# Fitting a minibinder to 7,8-dihydroneopterin aldolase

How can a small helical protein grip a surface that mixes polar side chains, exposed backbone and nonpolar patches? Burying a polar group costs it its water, so a binder must supply hydrogen bonds as well as a close fit. Here the surface belongs to 7,8-dihydroneopterin aldolase from Bacteroidota, and the binder has 82 residues. All structures and outcomes below are computed predictions about the interface, not measurements.

Target sequence: MQITIKLKKMRFYAYHGLLPQERITGNNFVVEIIFTADVARSLESDNVDDTINYAAVYNLVKAEMAKPSRLLEHVAGRIFSKIKASFPEITSLKVALAKLNPPVGGEVDASEVIITDNGHPQL

Starting binder: DETRRLIEALIRSAEEARDRGDFDREEFEERFLAILKVAGENGEFPFNEGLLEAASKVKNGAEALEFVRAFQAMFEQYRRSR

Here is the predicted structure of the unmutated complex.
Amino acid sequence: MQITIKLKKMRFYAYHGLLPQERITGNNFVVEIIFTADVARSLESDNVDDTINYAAVYNLVKAEMAKPSRLLEHVAGRIFSKIKASFPEITSLKVALAKLNPPVGGEVDASEVIITDNGHPQL
Amino acid sequence: DETRRLIEALIRSAEEARDRGDFDREEFEERFLAILKVAGENGEFPFNEGLLEAASKVKNGAEALEFVRAFQAMFEQYRRSR
Repeated sequence: MQITIKLKKMRFYAYHGLLPQERITGNNFVVEIIFTADVARSLESDNVDDTINYAAVYNLVKAEMAKPSRLLEHVAGRIFSKIKASFPEITSLKVALAKLNPPVGGEVDASEVIITDNGHPQL
Repeated sequence: DETRRLIEALIRSAEEARDRGDFDREEFEERFLAILKVAGENGEFPFNEGLLEAASKVKNGAEALEFVRAFQAMFEQYRRSR
């Protein structure tokens, strides 16, 4: 049995960005994590040791968000790799990282990078 | 306009504090907060508590100058996108 777990809209103030001023003043970011894992034992045993610790996933994301990068895909890549390494029971993982109110010379609410290891074709 | 004048005045104040070595962090934070409020009220730049917290970590006039100049660049970039 597999379940899908989502950590919705984790909010961070961070200093990622290609523009030098972004790395000084910072921006608001939103991270969303969706993963699928085989956790049949936790559904039967009610044992926290048989499930993925959501707080541990959040703390991994928080630690990587605290390390400035120029490119958002670099940050998203670090988050993806760290989660996969720390939770090998995860069978699919999607990492979405959005910068809110990006300085892109137009009216854009957010720019978002999405990384997934199950790139099944849409339809 | 009023927001740009306030930014420029804070830049000059930060330059003076750097040169004299007499940085007043509380005054700096108050003036920066005032800028954020005016810009937010006028729809020129979204009010941002994270930005205020980032400003609170400034320790001296040189850092204040760098910070306000970086904010000025962000403000002008944001204004061009609107």

Each variant is compared with the reference, the best design so far. Residues belong to the binder unless marked as the target's.

## p.Leu51Arg and p.Met74His

Problem: Leu51, in the third helix, rests on target Thr25. Met74, in the fourth, lies against target Gln21 and Glu22. How do polar replacements fare?

Solution: Predicted affinity rises, and this variant becomes the reference. Arg51 hydrogen-bonds to target Tyr13 and the Gly26 backbone. His74 keeps methionine's contacts, reaches target Pro103 and hydrogen-bonds to target Thr25 and Asn27. Satisfying these polar groups probably helps, though neither swap can be credited alone.

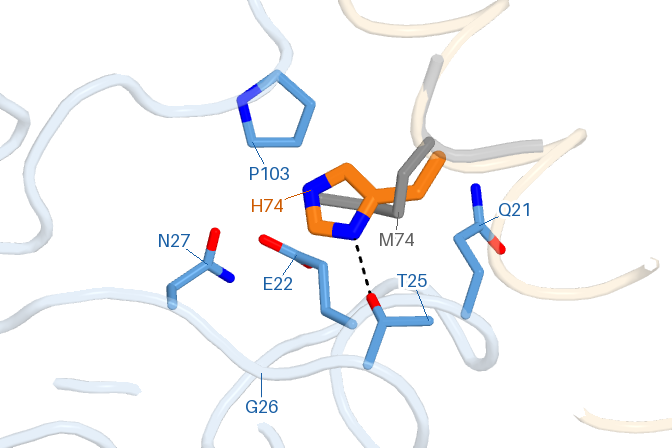
The p.Met74His swap (old side chain gray, new orange) near target Gln21, Glu22, Thr25, Asn27 and Pro103 (blue). The close-ups each come from a single predicted structure, whose polar contacts are dashed; the description keeps to bonds found in a majority of the models.

## p.Ala70Gly and p.Tyr78Val

Problem: In the fourth helix, Ala70 touches target Gln21 and Ile24, and Tyr78 touches target Asn101. What happens when both shrink?

Solution: The pair is predicted to be severely damaging, and the reference stays. No reliable binding arrangement emerges. Lost packing or glycine's loosening of the helix could be responsible.

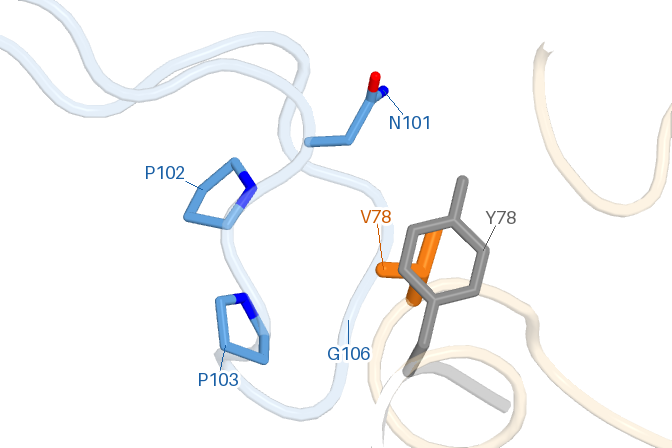
The p.Tyr78Val swap beside target Asn101, Pro102, Pro103 and Gly106.

## p.Arg51Glu

Problem: Arg51 hydrogen-bonds to target Tyr13 and Gly26. What does reversing its charge do?

Solution: Predicted affinity falls sharply, leaving no trustworthy complex, so Arg51 stays. Glutamate cannot donate a hydrogen bond to a backbone carbonyl, and its charge is probably costly to bury here.

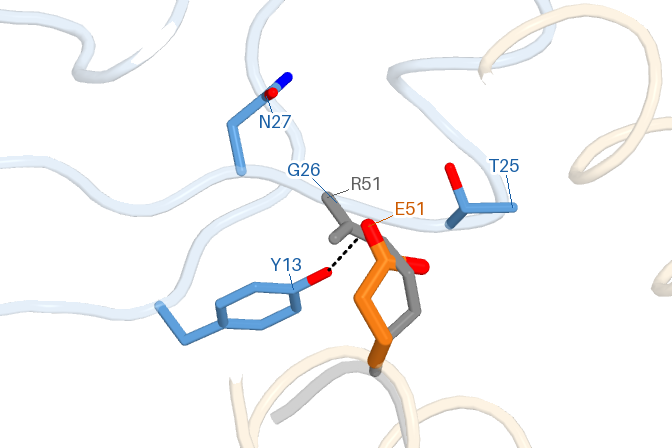
The p.Arg51Glu swap near target Tyr13, Thr25, Gly26 and Asn27.

## p.Gln77Arg

Problem: Gln77, in the fourth helix, leans on target Pro103. How does a longer, positive side chain compare?

Solution: The modelled interaction gets weaker, and Gln77 stays. Yet Arg77 touches target Leu19 and Pro103, hydrogen-bonds to the latter's backbone and bonds backbone to backbone with target Gly105. Placing a charge against nonpolar neighbours may cost more than these contacts return.

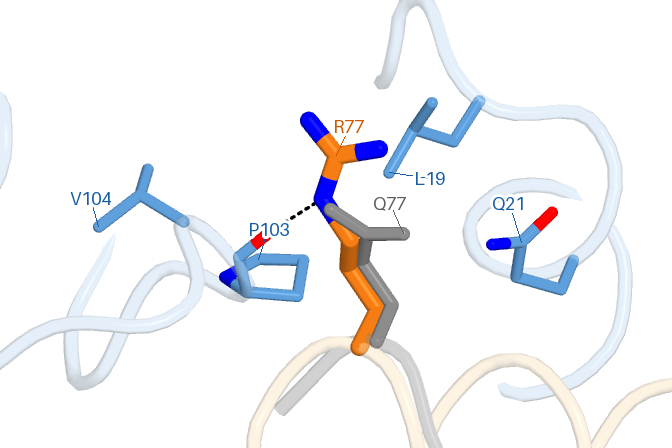
The p.Gln77Arg swap near target Leu19, Gln21, Pro103 and Val104.

## p.Arg51Met

Problem: Arg51 offers hydrogen bonds to target Tyr13 and Gly26. What follows from a flexible, nonpolar replacement?

Solution: Predicted affinity rises greatly, making this the reference. Met51 covers target Thr25 and hydrogen-bonds to target Tyr13 through its own backbone. Tyr78 gains target Pro103, while His74 leaves target Gln21 and Glu22, and Asn48 loses contact with target Tyr13. Methionine plausibly fills the space without the cost of burying a charge.

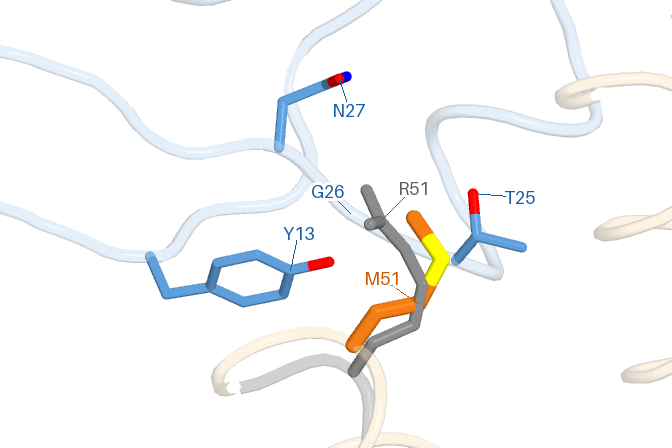
The p.Arg51Met swap near target Tyr13, Thr25, Gly26 and Asn27.

## p.Arg25Lys and p.Gln77Glu

Problem: The binder's Arg25, in the second helix, has no lasting target contact. Gln77 now touches target Leu19 and Pro103 and shares a backbone bond with target Gly105. How do similarly shaped replacements behave?

Solution: The modelled interaction gets much weaker, with no dependable placement, and the reference stands. The new charge at the interface is the likelier cause, but this pair cannot establish that.

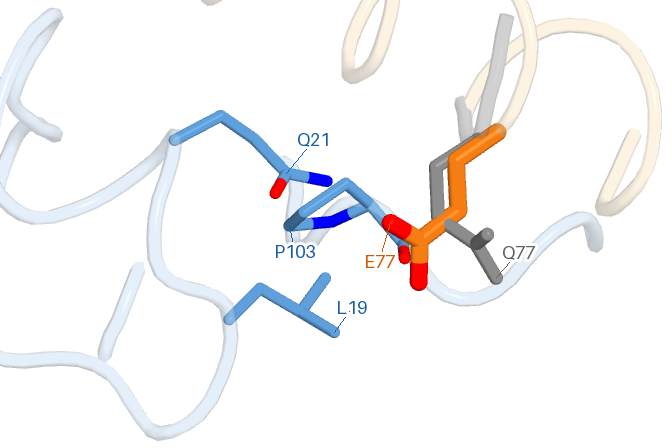
The p.Gln77Glu swap, overlaid on the reference pose near target Leu19, Gln21 and Pro103.

## p.Leu33Glu, p.Glu49Pro and p.Gln77Glu

Problem: Leu33 (second helix) and Glu49 (third) lack steady target contacts, while Gln77 meets target Leu19, Pro103 and Gly105. What does this combination do?

Solution: It is predicted to be highly damaging and is dropped. No credible complex forms. Glu77 is suspect again, although losing a leucine or adding a proline could disturb the binder's fold.

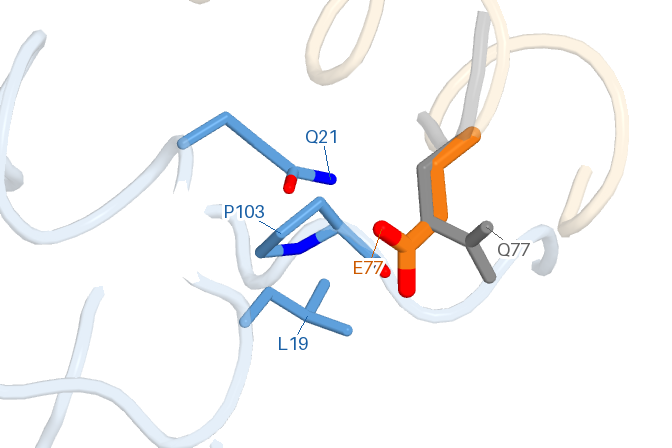
The p.Gln77Glu swap, overlaid on the reference pose beside target Leu19, Gln21 and Pro103.

## p.Asp1Ser, p.Gly40Ala and p.Gln77Val

Problem: Terminal Asp1 and second-helix Gly40 make no steady target contact. Gln77 lies against target Leu19 and Pro103. What is the combined effect?

Solution: The set is predicted to be advantageous and becomes the reference. Val77 retains glutamine's contacts, including the backbone bond to target Gly105, while Ser1 and Ala40 gain none. Valine may suit its nonpolar neighbours and alanine may steady the helix, but their contributions cannot be separated.

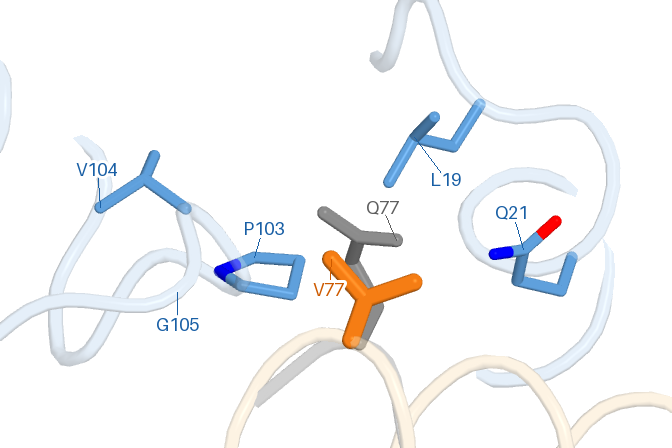
The p.Gln77Val swap near target Leu19, Pro103, Val104 and Gly105.

## p.Ala73Gly, p.Tyr78Phe and p.Arg80Lys

Problem: Along the fourth helix, Ala73 touches target Gln21, Tyr78 covers target Asn101 and Pro103, and Arg80 grazes target Gly105. What does trimming each do?

Solution: Predicted affinity falls, so the reference holds. Gly73's backbone hydrogen-bonds to target Gln21, and Phe78 and Lys80 keep their predecessors' contacts, but Arg82 loses its bond to the target Gly106 backbone. That loss or a more flexible helix may explain the decline.

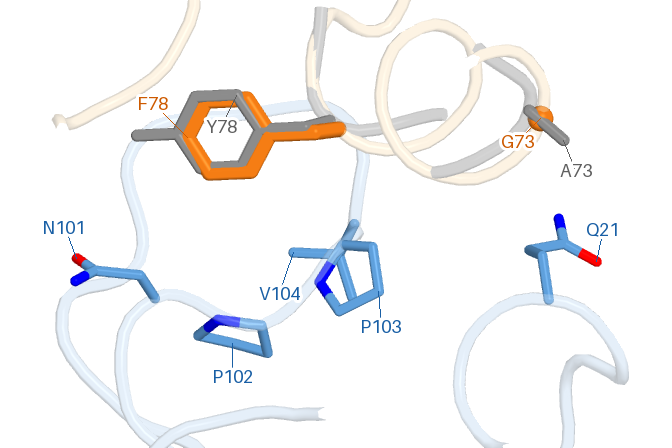
The p.Tyr78Phe and p.Ala73Gly swaps near target Gln21, Asn101 and Pro103.

## p.Phe47Tyr and p.Val77Glu

Problem: Phe47, in a loop, has no regular target partner. Val77 sits on target Leu19 and Pro103. How does added polarity fare?

Solution: Predicted affinity drops steeply, no convincing arrangement is found, and both swaps are discarded. Glu77 is again the probable cause, though Tyr47 is not cleared.

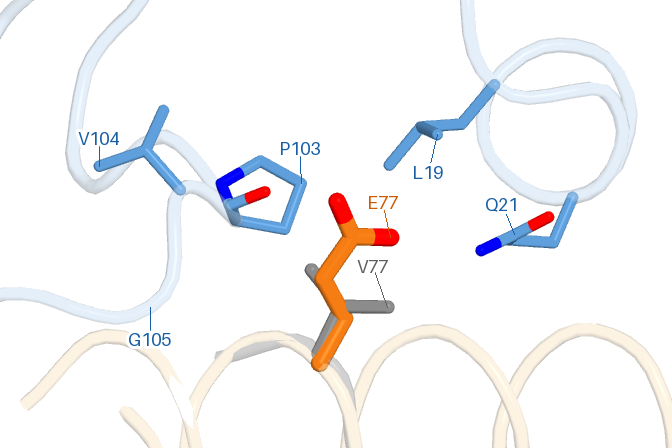
The p.Val77Glu swap, overlaid on the reference pose near target Leu19, Pro103 and Gly105.

## p.Glu30Lys

Problem: Glu30, in the second helix, makes no sustained target contact. Does its charge matter?

Solution: The swap is predicted to be tolerated but brings no clear gain, so it is not kept. Lys30 likewise stays off the target, which probably explains the indifference.

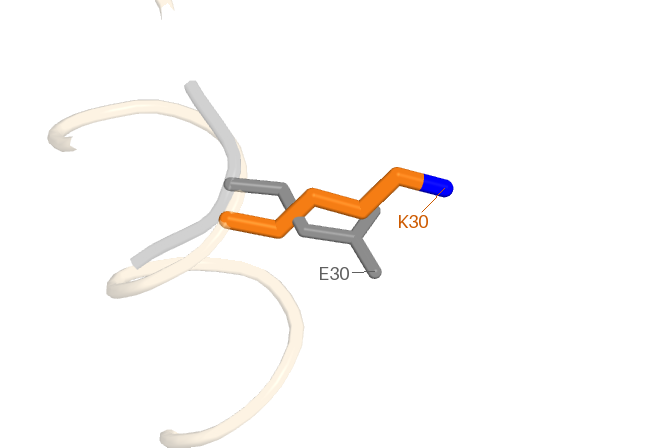
The p.Glu30Lys swap, with no target residue close enough to draw.

## p.Glu15Arg

Problem: Glu15, in the first helix, also lacks a target partner. What does arginine change?

Solution: Predicted affinity is about level, and the reference remains. Arg15 finds no partner either, apparently sitting too far away.

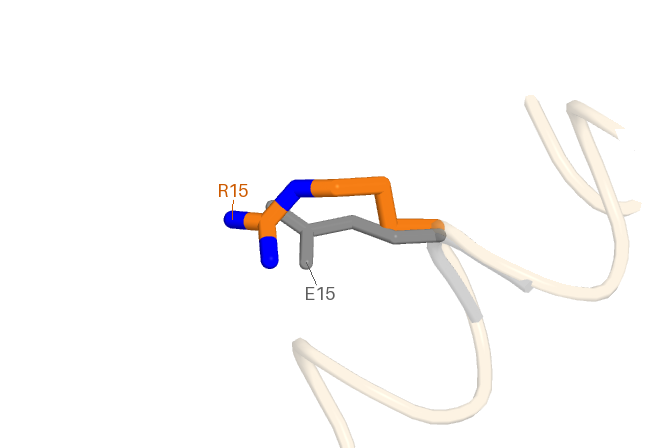
The p.Glu15Arg swap, with no target residue within drawing range.

## p.Phe67Gln, p.His74Leu and p.Arg80Thr

Problem: In the fourth helix, Phe67 brushes target Ile24 and Thr25, His74 hydrogen-bonds to target Thr25 and touches Pro103, and Arg80 skims target Gly105. What does redistributing the polar groups do?

Solution: The modelled interaction gets far weaker, and the variant is set aside. Gln67 bonds to the target Ile24 backbone, and Leu74 contacts target Gln21, Glu22, Thr25 and Pro103 without histidine's hydrogen bond. Thr80 loses touch, and the bonds from Val77 and Arg82 to the target's backbone disappear. These lost bonds may outweigh the added contacts, but no single swap can be blamed.

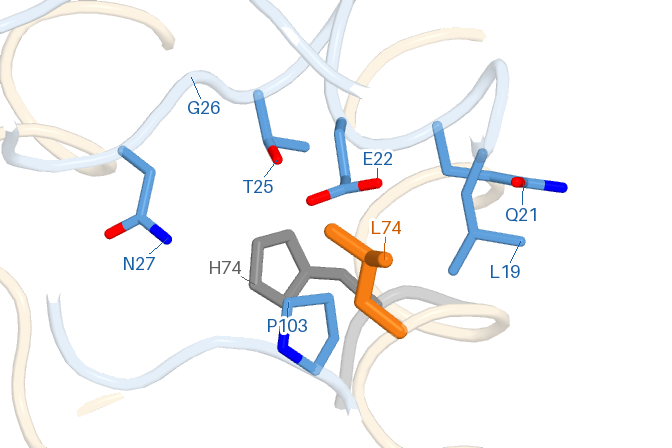
The p.His74Leu swap near target Gln21, Glu22, Thr25 and Pro103.

## p.Val38Ser

Problem: Val38, in the second helix, has no steady target contact. How does a small polar residue compare?

Solution: The modelled interaction is essentially unchanged, and Val38 is retained. Ser38 also makes no contact, so the interface appears insensitive to this swap.

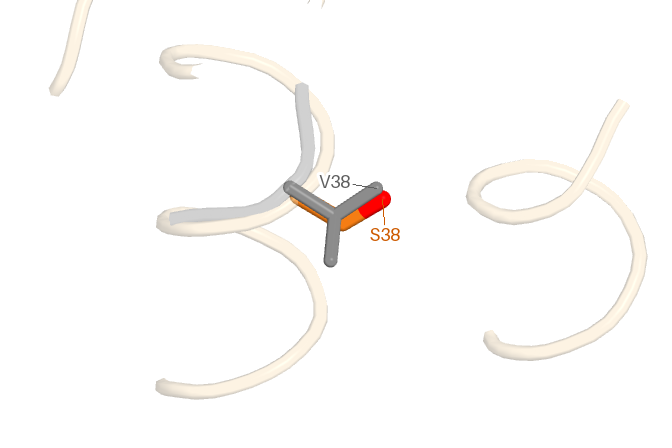
The p.Val38Ser swap, with no target residue near enough to show.

## p.Val38Ser and p.Val77Glu

Problem: Val38 lies off the interface, while Val77 meets target Leu19, Pro103 and Gly105. What happens when both change?

Solution: The pair is predicted to be very damaging, yields no reliable complex and is dropped. Since Ser38 alone is tolerated, the evidence points to Glu77.

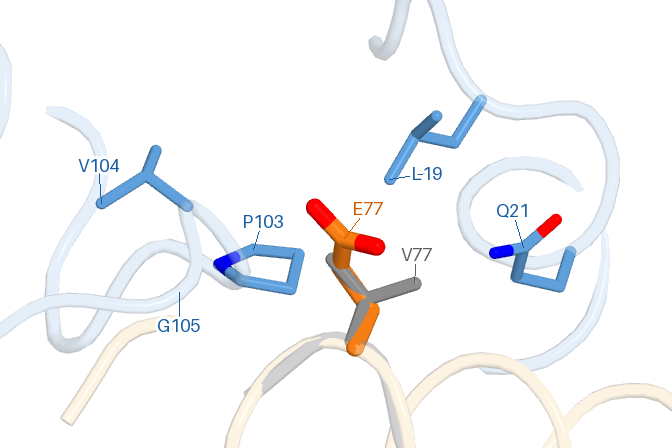
The p.Val77Glu swap, overlaid on the reference pose beside target Leu19, Pro103 and Gly105.

## p.Ala73Phe and p.Arg82Ala

Problem: Ala73 touches target Gln21. Terminal Arg82 bonds to the target Gly106 backbone and lies against target Glu107. What comes of enlarging one and shrinking the other?

Solution: Predicted affinity falls, and the reference stays. Phe73 adds target Leu19, and Phe67 and His74 gain contacts with target Thr25 and Gln21, respectively. However, Ala82 loses its partners, Tyr78 leaves target Asn101 and Pro103, and Val77 loses its backbone bond. The ring may shift the helix, or the missing arginine may release its end.

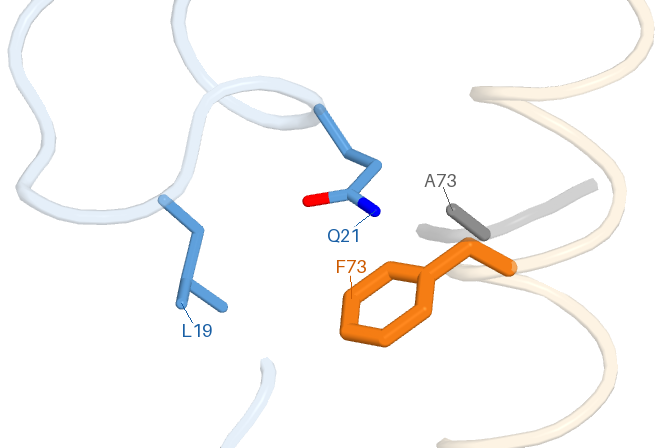
The p.Ala73Phe swap near target Leu19 and Gln21.

## p.Val77Glu

Problem: Val77 packs against target Leu19 and Pro103 and bonds to the Gly105 backbone. What does glutamate do alone?

Solution: Predicted affinity plunges, no dependable arrangement remains, and Val77 stays. This swap alone suffices for the loss, probably because it strands a carboxylate against nonpolar groups.

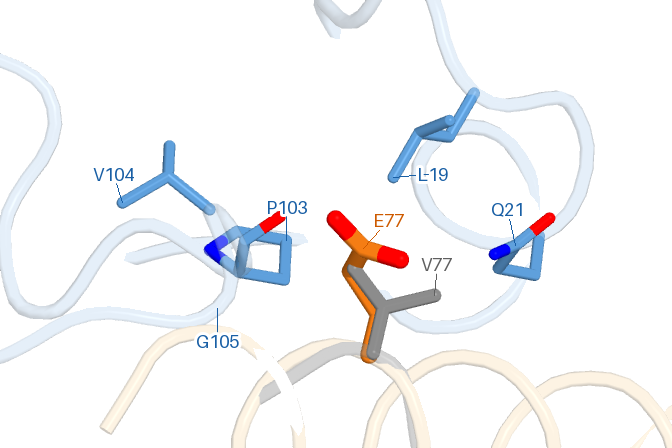
The p.Val77Glu swap, overlaid on the reference pose near target Leu19, Gln21, Pro103 and Gly105.

## What this target wants

The best design carries p.Asp1Ser, p.Gly40Ala, p.Leu51Met, p.Met74His and p.Gln77Val. Its interface is confidently modelled, and its predicted binding is far stronger than the starting binder's.

Final binder: SETRRLIEALIRSAEEARDRGDFDREEFEERFLAILKVAAENGEFPFNEGMLEAASKVKNGAEALEFVRAFQAHFEVYRRSR

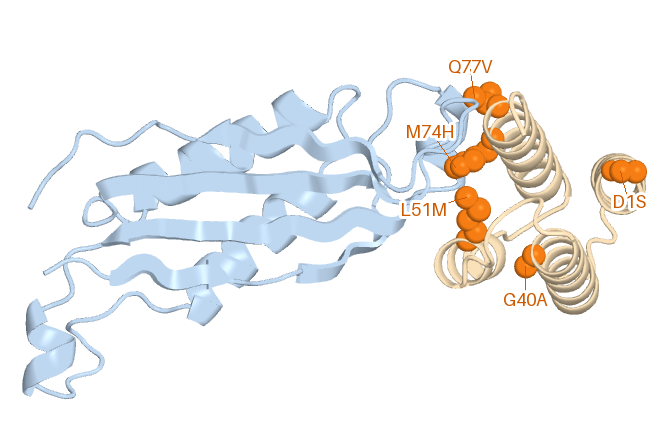
The final complex, with the target pale blue, the binder pale orange and side chains that differ from the start as orange spheres.

The predictions favor uncharged packing at two positions: methionine at 51 against target Thr25, and a compact residue such as valine at 77 against target Leu19 and Pro103. Glutamate at either position, and arginine at 77, are best avoided.

Less certainly, because these positions change only in combinations, they favor histidine at 74 bonding to target Thr25, alanines at 70 and 73 against target Gln21, an aromatic ring at 78 over target Asn101 and Pro103, and arginine at 82 reaching target Gly106 and Glu107. Pro46, Asn48, Glu66 and Ser81 complete the interface but are untested. The swaps at 15, 30 and 38 make little difference. Above all, the predictions favor keeping charge off the nonpolar patch and preserving hydrogen bonds to the target's loop backbone, since extra contacts alone do not ensure a gain.